User: The target is an SRPBCC domain-containing protein from Actinomycetota.

Target sequence: MPVDTIKDTDALTLTVVTELDAPPERVWRLWSEGEQLSRWWGPPEWPATFPAHDLTPGAESRYYMTGPDGTRAHGWWRVLAVDPPRTIEIQDGFSDADGNPDDAMPAAVMRTELTPVDGGTRMTITTRFPDAEAMAQVIAMGMEEGMREAVGQIPALLAEG

Starting nanobody sequence: EVQLVESGGGVVQPGRSLRLSCAASGFTFSESNMHWVRQAPGKGLEWIGNINKDGDTEYNPSLKSLVTISRDDSTNTLYLQMNSLRAEDTAIYYCARGVPLPFYGGFTYWGKGTLVTVSS

Predicted starting complex, target first:
Amino acid sequence: MPVDTIKDTDALTLTVVTELDAPPERVWRLWSEGEQLSRWWGPPEWPATFPAHDLTPGAESRYYMTGPDGTRAHGWWRVLAVDPPRTIEIQDGFSDADGNPDDAMPAAVMRTELTPVDGGTRMTITTRFPDAEAMAQVIAMGMEEGMREAVGQIPALLAEG
Amino acid sequence: EVQLVESGGGVVQPGRSLRLSCAASGFTFSESNMHWVRQAPGKGLEWIGNINKDGDTEYNPSLKSLVTISRDDSTNTLYLQMNSLRAEDTAIYYCARGVPLPFYGGFTYWGKGTLVTVSS
Repeated sequence: MPVDTIKDTDALTLTVVTELDAPPERVWRLWSEGEQLSRWWGPPEWPATFPAHDLTPGAESRYYMTGPDGTRAHGWWRVLAVDPPRTIEIQDGFSDADGNPDDAMPAAVMRTELTPVDGGTRMTITTRFPDAEAMAQVIAMGMEEGMREAVGQIPALLAEG
Repeated sequence: EVQLVESGGGVVQPGRSLRLSCAASGFTFSESNMHWVRQAPGKGLEWIGNINKDGDTEYNPSLKSLVTISRDDSTNTLYLQMNSLRAEDTAIYYCARGVPLPFYGGFTYWGKGTLVTVSS
């Protein structure tokens, strides 16, 4: 199933949509189990490592993706809301070169919705940016392409059972 | 080792044009998305625009009429043409290699920057 991305510069959102050949409970495990999350969150050339992962409101994750030359790209999450197996809302914050959260307020909120559809699940990931410059900057940093590549790994994981 | 070296900065009068260069090594430049960003004194980073491997460009909407990004894959060089320069264009200009990652974060590979000062 192709991964579609939709940019809305009026709403300040990047939306990633794909339909997956698995029920919502199975797709949920891709988010809730750190080992599975690590297998798709990073694109193929930059595999992710989640040293700890807890999908509970208020929990924070620091993770990194390791490139072919050993360079690490750092990110962090704070879980805002969870309604299994349907929705996850995460604050997605800026990290500096050392992997520390930037003291600027986290600018983006990422909401994942798993909607049952005939024979599977529609997964919708919507990131809302605080302003137009932040959106343009993050898109330029490659978030749209990175999300496409990461999410595109999910069908192979689901096929493994 | 990825290296990005910007050049062409300096002092320029308002209303003039300036072309910046970025010499790239340590990666396959022709297959890479490349970006220009700038940081004015006391300000955050401002994305200027990008050019993908196919030569397609996107620009910060506020700068779109003032800048042009181009690339020369035979010399591994990225260019930024800036026109009608104003005092507010005074900044350190960086080139950056895009690594498409699925999070709200910074660029992974940056140059050291070149200073452009627009002053009468």

Advisor: Every structure and effect on binding described here is computed, not measured.

User: The first step is Leu101Ala+Phe107Leu, in the binder's CDR3 loop. Leu101 rests against target Pro43, Trp46 and Met65, and Phe107 against target Met141. What happens to binding?

Advisor: It probably deteriorates, so the start remains the running best. No reliable pose emerges, so lost hydrophobic contact is only a possible explanation.

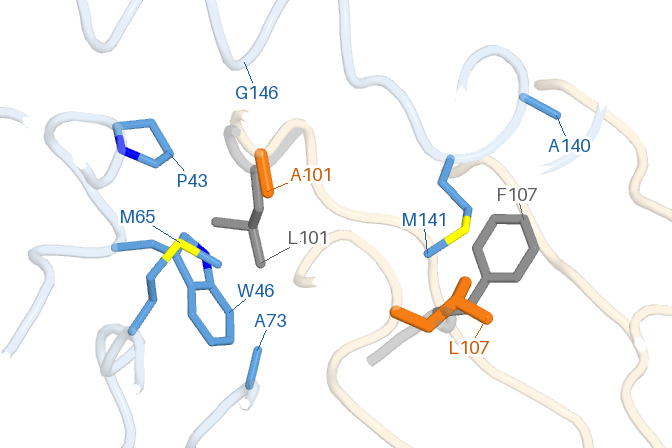
Leu101Ala+Phe107Leu near target Pro43, Trp46, Met65 and Met141, with old side chains gray, new ones orange and target residues blue. Only one of the repeated predictions is pictured each time, with dashes for its possible hydrogen bonds; a bond that most other predictions lack is treated as absent in the text.

User: Binder Tyr104 touches target Phe94, Ala107, Phe129 and Val138, and its backbone hydrogen-bonds to Asp92. Is Tyr104Gly affinity-enhancing, affinity-reducing or affinity-neutral?

Advisor: Affinity-enhancing, by prediction, and it becomes the running best. Glycine only grazes the target, but binder Phe103 shifts, meeting target Asp92 and making a backbone hydrogen bond to Tyr63. Removing the bulky ring may let the loop settle better.

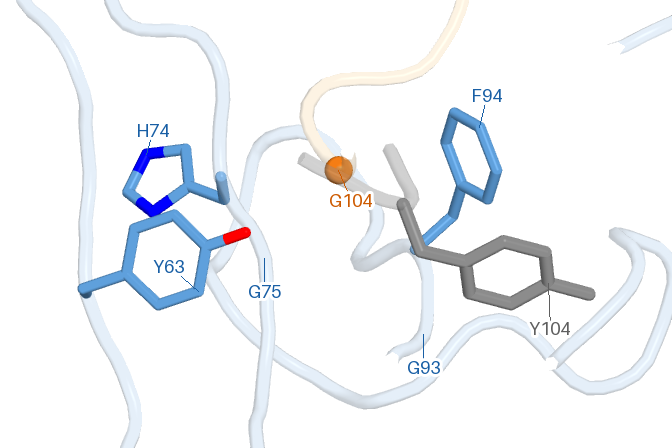
Tyr104Gly near target Tyr63, His74 and Phe94, with the old binder laid onto the new pose.

User: Binder Gly106 skims target Phe94, Met105 and Met141, while Thr108 meets target Trp46 and Ala73. Is binding preserved, improved or reduced following Gly106Arg+Thr108Val?

Advisor: Improved in the model, and both substitutions carry forward. Arginine hydrogen-bonds to target Tyr63 and the His74 backbone and lies against Ala73 and Phe94. Valine keeps threonine's contacts and adds target Thr71. Either could supply the gain.

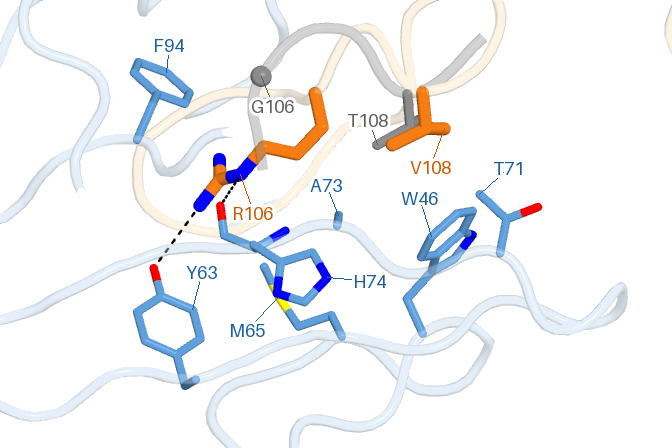
Gly106Arg+Thr108Val among target Trp46, Tyr63, Thr71, Ala73 and His74.

User: Binder Pro100 contacts target Gly142 and Glu145, and Phe107 contacts target Met141. What does Pro100Arg+Phe107Leu do to binding?

Advisor: It probably deteriorates. Those contacts survive and arginine adds a salt bridge to target Glu149, but binder Phe103 leaves target Gly93, Phe94 and Ala107. Proline's rigidity may help position the loop, though its role is not isolated.

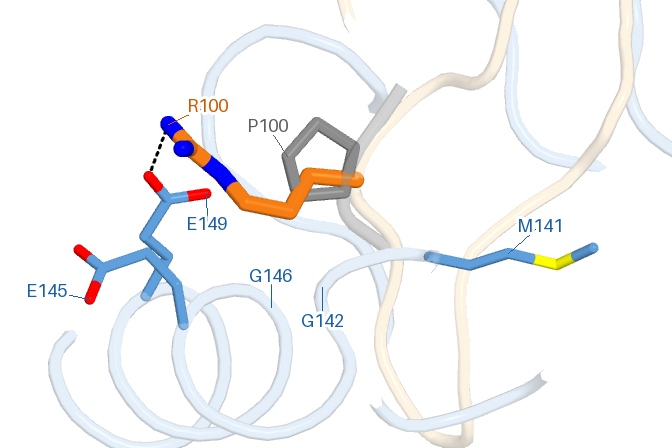
Pro100Arg beside target Gly142, Glu145 and Glu149.

User: Binder Pro102 touches target Trp41, Pro43 and Gly146, while Phe103 nestles among target residues including Phe94, Val138 and Met143. How would you categorise Pro102Tyr+Phe103Tyr?

Advisor: As strongly affinity-reducing, by prediction. Tyr102 hydrogen-bonds to the target's Trp41 backbone, but Tyr103 moves toward target Trp41, Tyr63 and Met110, and binder Arg106 loses both hydrogen bonds. The added bulk and polarity may displace the loop.

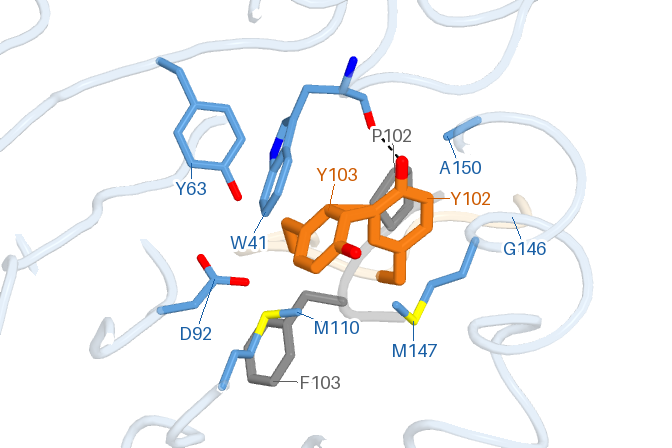
Pro102Tyr+Phe103Tyr near target Trp41, Tyr63, Asp92 and Met147.

User: Binder Tyr109 leans on target Trp46 and hydrogen-bonds to Asp69. Is binding preserved, improved or reduced following Tyr109Arg?

Advisor: Reduced, the prediction says. Arginine finds no lasting contact, despite the target's acidic Asp69. Tyrosine likely fits because it offers a flat ring and a well-placed hydroxyl together.

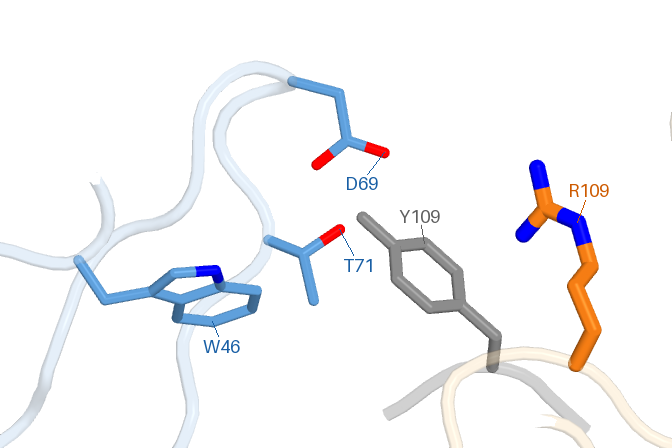
Tyr109Arg with target Trp46, Asp69 and Thr71.

User: Binder Asn50, in CDR2, brushes target Ala140, and Phe107 sits on target Met141. What happens with Asn50Asp+Phe107Asn?

Advisor: Binding probably deteriorates sharply. Aspartate contacts Ala140, asparagine hardly reaches Met141, and binder Asn33 loses its hydrogen bond to the Ala140 backbone. Added charge and polarity seem poorly suited to this nonpolar patch.

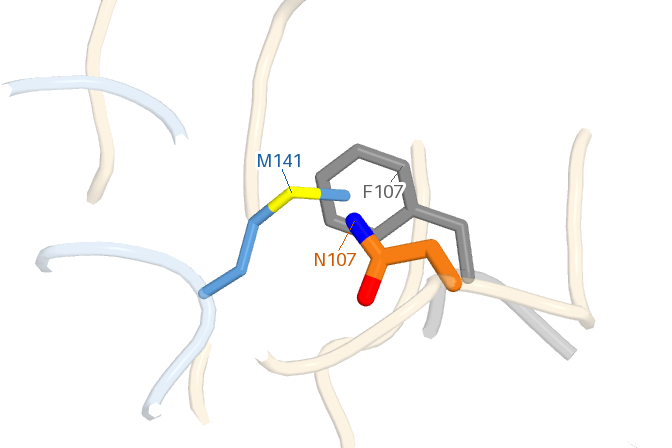
Phe107Asn beside target Met141.

User: Binder Asn33, in CDR1, hydrogen-bonds to the target's Ala140 backbone, and Gly105 pairs backbones with target Met141. Which category fits Asn33Tyr+Gly105Met?

Advisor: Strongly affinity-reducing, as modelled. Tyrosine bonds to target Glu145 instead, while methionine keeps the backbone pairing and presses on Met141. Binder Arg106 loses both hydrogen bonds. One or both larger side chains may disturb the fit.

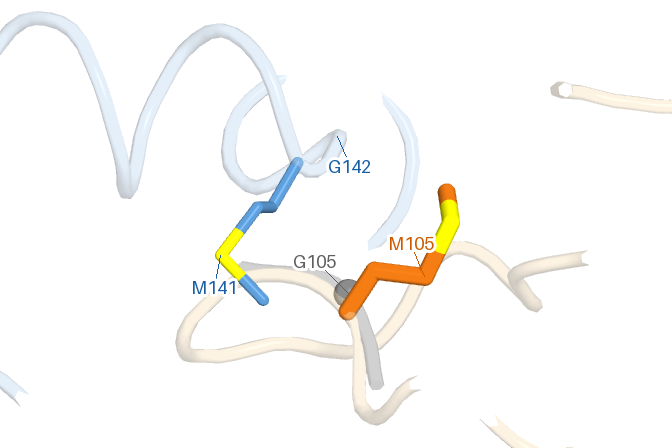
Gly105Met next to target Met141 and Gly142.

User: Binder Pro102 meets target Trp41, Pro43 and Gly146, and Gly104 lightly touches the target around Val138 and Met141. Is binding preserved, improved or reduced following Pro102Thr+Gly104Lys?

Advisor: It is predicted to be reduced. Threonine hydrogen-bonds to Trp41, and lysine reaches target Phe94, Ala108, Phe129 and Val138. Binder Phe103 loses target Asp92, Gly93 and Phe94, suggesting that a long side chain at 104 competes for its space.

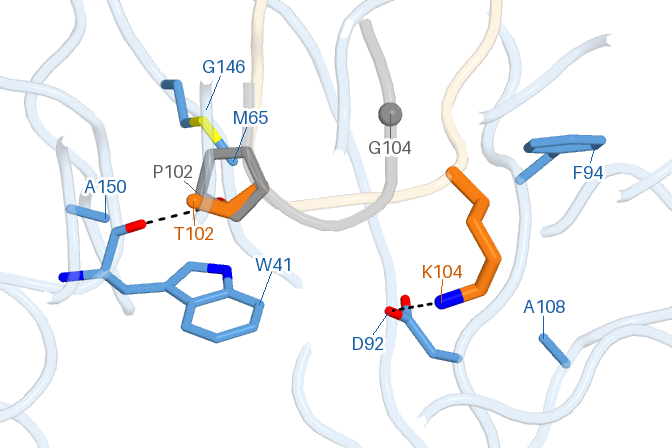
Pro102Thr+Gly104Lys among target Trp41, Asp92, Phe94 and Ala108.

User: Binder Arg106 hydrogen-bonds to target Tyr63 and His74 and touches Ala73 and Phe94. What happens to binding with Arg106Gln?

Advisor: It probably stays level, and the running best keeps arginine. Glutamine retains Phe94 and bonds to the target's Ser95 backbone, so arginine's charge and particular hydrogen bonds appear dispensable.

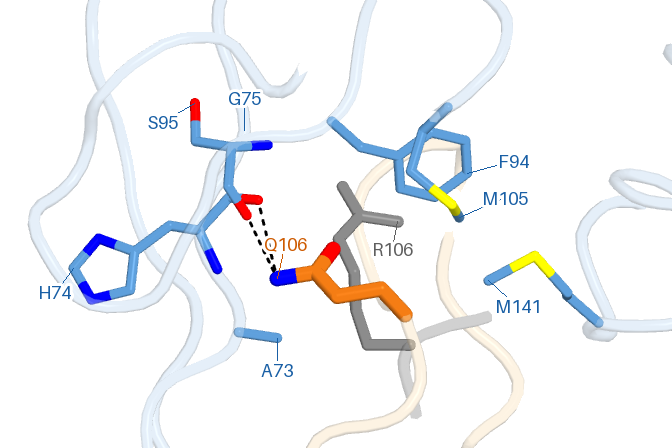
Arg106Gln near target His74, Phe94 and Ser95.

User: Binder Glu58, in CDR2, grazes target Ala140, and Phe107 covers target Met141. How would you categorise Glu58Ile+Phe107Leu?

Advisor: Affinity-neutral by prediction, so the pair is not kept. Isoleucine lies against target Ala136, Ile139 and Ala140, and leucine holds Met141. A gain may offset a loss, or both effects may be small.

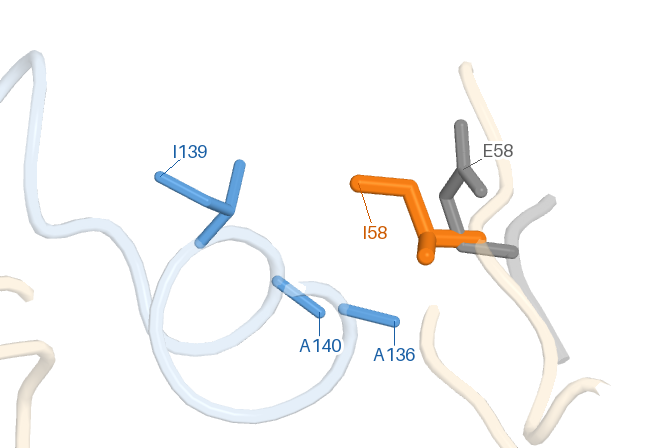
Glu58Ile facing target Ala136, Ile139 and Ala140.

User: Binder Phe103 contacts target Asp92, Gly93, Phe94, Ala107, Ala108, Val138 and Met143. Is binding preserved, improved or reduced following Phe103Val?

Advisor: Preserved in the model, and phenylalanine stays. Valine meets just target Trp41 and Asp92. The contacts do not explain why giving up so much packing costs so little.

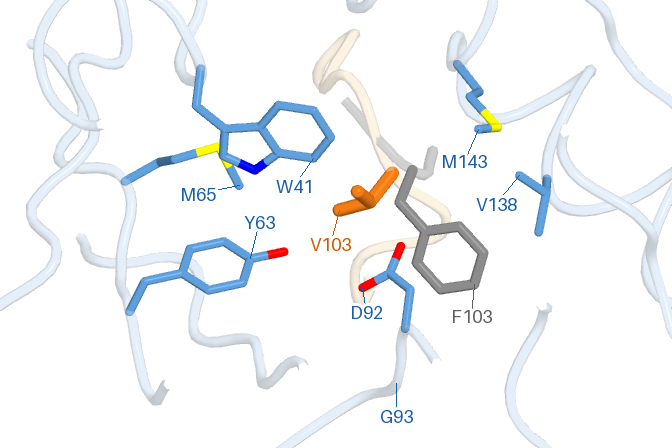
Phe103Val among target Trp41, Asp92, Val138 and Met143.

User: Binder His35, in CDR1, touches target Ala140 and Met141, and Val108 touches target Trp46, Thr71 and Ala73. What happens with His35Tyr+Val108Tyr?

Advisor: Binding probably deteriorates greatly. Tyr35 hydrogen-bonds to the backbone of Ala140 and Met141, and Tyr108 keeps Trp46 and Thr71. However, binder Asn33 loses its hydrogen bond and Tyr109 its packing against target Asp69. The larger side chains may crowd their neighbours.

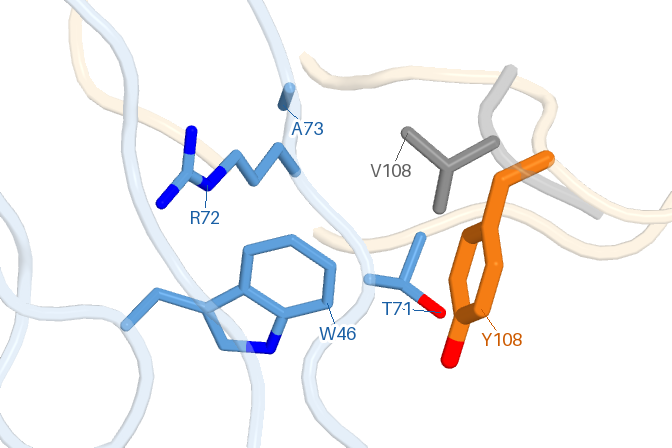
Val108Tyr beside target Trp46, Thr71 and Ala73.

User: Binder Pro102 rests on target Trp41, Pro43 and Gly146. Which category fits Pro102Gly?

Advisor: Affinity-reducing, as computed. Glycine makes only glancing contact there, and binder Phe103 slips off target Asp92, Gly93 and Phe94. Proline likely provides both nonpolar surface and a constrained backbone.

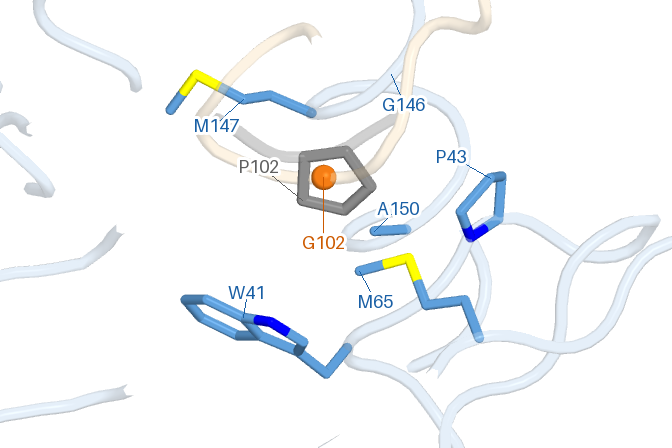
Pro102Gly near target Trp41, Pro43 and Gly146.

User: Binder Glu58 skims target Ala140, while Arg106 engages target Tyr63, Ala73, His74 and Phe94. Is binding preserved, improved or reduced following Glu58Ile+Arg106Ala?

Advisor: Improved, by prediction, making this the running best. Isoleucine settles against target Ala136 and Ala140, while alanine only brushes target Phe94, Ser95 and Met141. Nonpolar contact with the helix may help, as may shedding a long, flexible side chain, but neither substitution is tested alone.

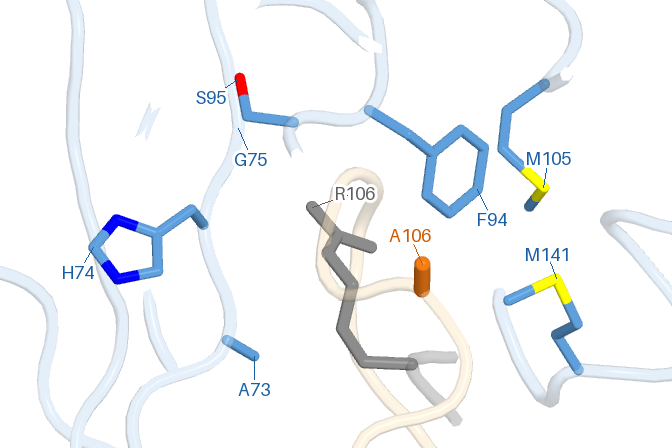
Arg106Ala near target Phe94, Ser95 and Met141.

User: Binder Asn33 hydrogen-bonds to the target's Ala140 backbone. What happens to binding with Asn33Leu?

Advisor: It probably deteriorates sharply, so asparagine stays. Leucine scarcely reaches target Ala140 and Met141, binder His35 and Asn50 lose their packing on Ala140, and binder Ile58 leaves target Ala136. Leucine's side chain is similar in size but cannot hydrogen-bond, suggesting that this bond anchors the surrounding contacts.

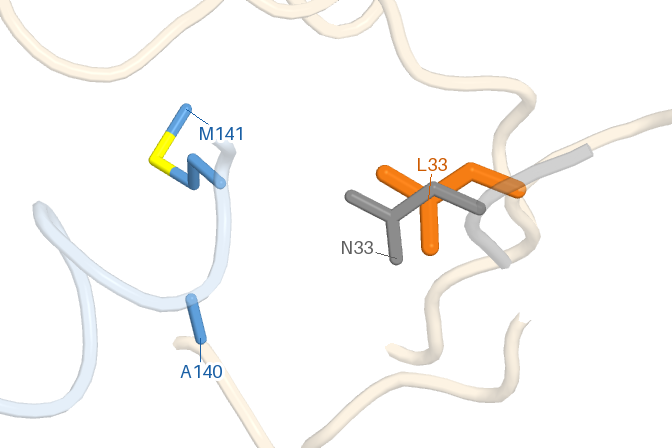
Asn33Leu beside target Ala140 and Met141.

User: Which design ranks best overall?

Advisor: The one carrying Glu58Ile+Tyr104Gly+Gly106Ala+Thr108Val, which is predicted to bind far better than the start.

Its sequence: EVQLVESGGGVVQPGRSLRLSCAASGFTFSESNMHWVRQAPGKGLEWIGNINKDGDTIYNPSLKSLVTISRDDSTNTLYLQMNSLRAEDTAIYYCARGVPLPFGGAFVYWGKGTLVTVSS

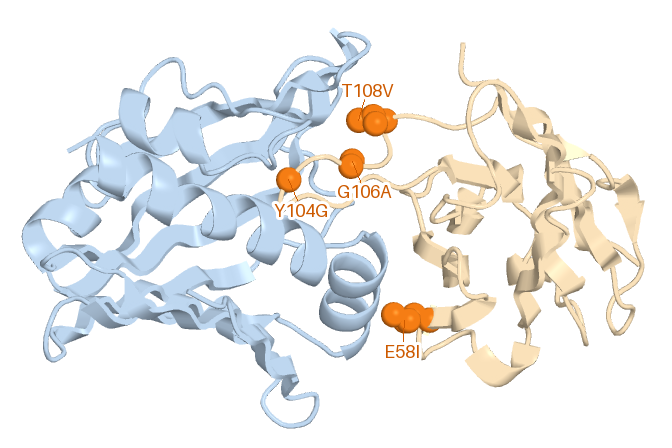
The whole final complex, target pale blue and binder pale orange, with side chains that differ from the start as orange spheres.

User: What does this target want from a binder?

Advisor: The predictions favor two areas of contact. Along the target helix bearing Ala136 to Met141, they favor a hydrogen-bonding asparagine at binder position 33, supported by His35, Trp47 and Asn50, with hydrophobic side chains at 58 and 107.

Across the target surface around Trp41, Trp46 and Phe94, they favor a largely nonpolar CDR3: Pro100, Leu101 and Pro102, phenylalanine or valine at 103, glycine at 104 and 105, and compact Val108, followed by Tyr109 bonding to target Asp69. Alanine suffices at binder position 106. Single substitutions support the preferences at 33, 102, 104 and 109, while most others rest on paired changes or contacts alone.

They disfavor removing the binder's Asn33 hydrogen bond, Pro102 ring or Tyr109 side chain, and placing bulk at 104. Pairs that add tyrosines at 35 and 108, or charge and polarity at 50 and 107, also fare poorly. A new hydrogen bond or salt bridge seems worth little when it displaces neighbouring contacts.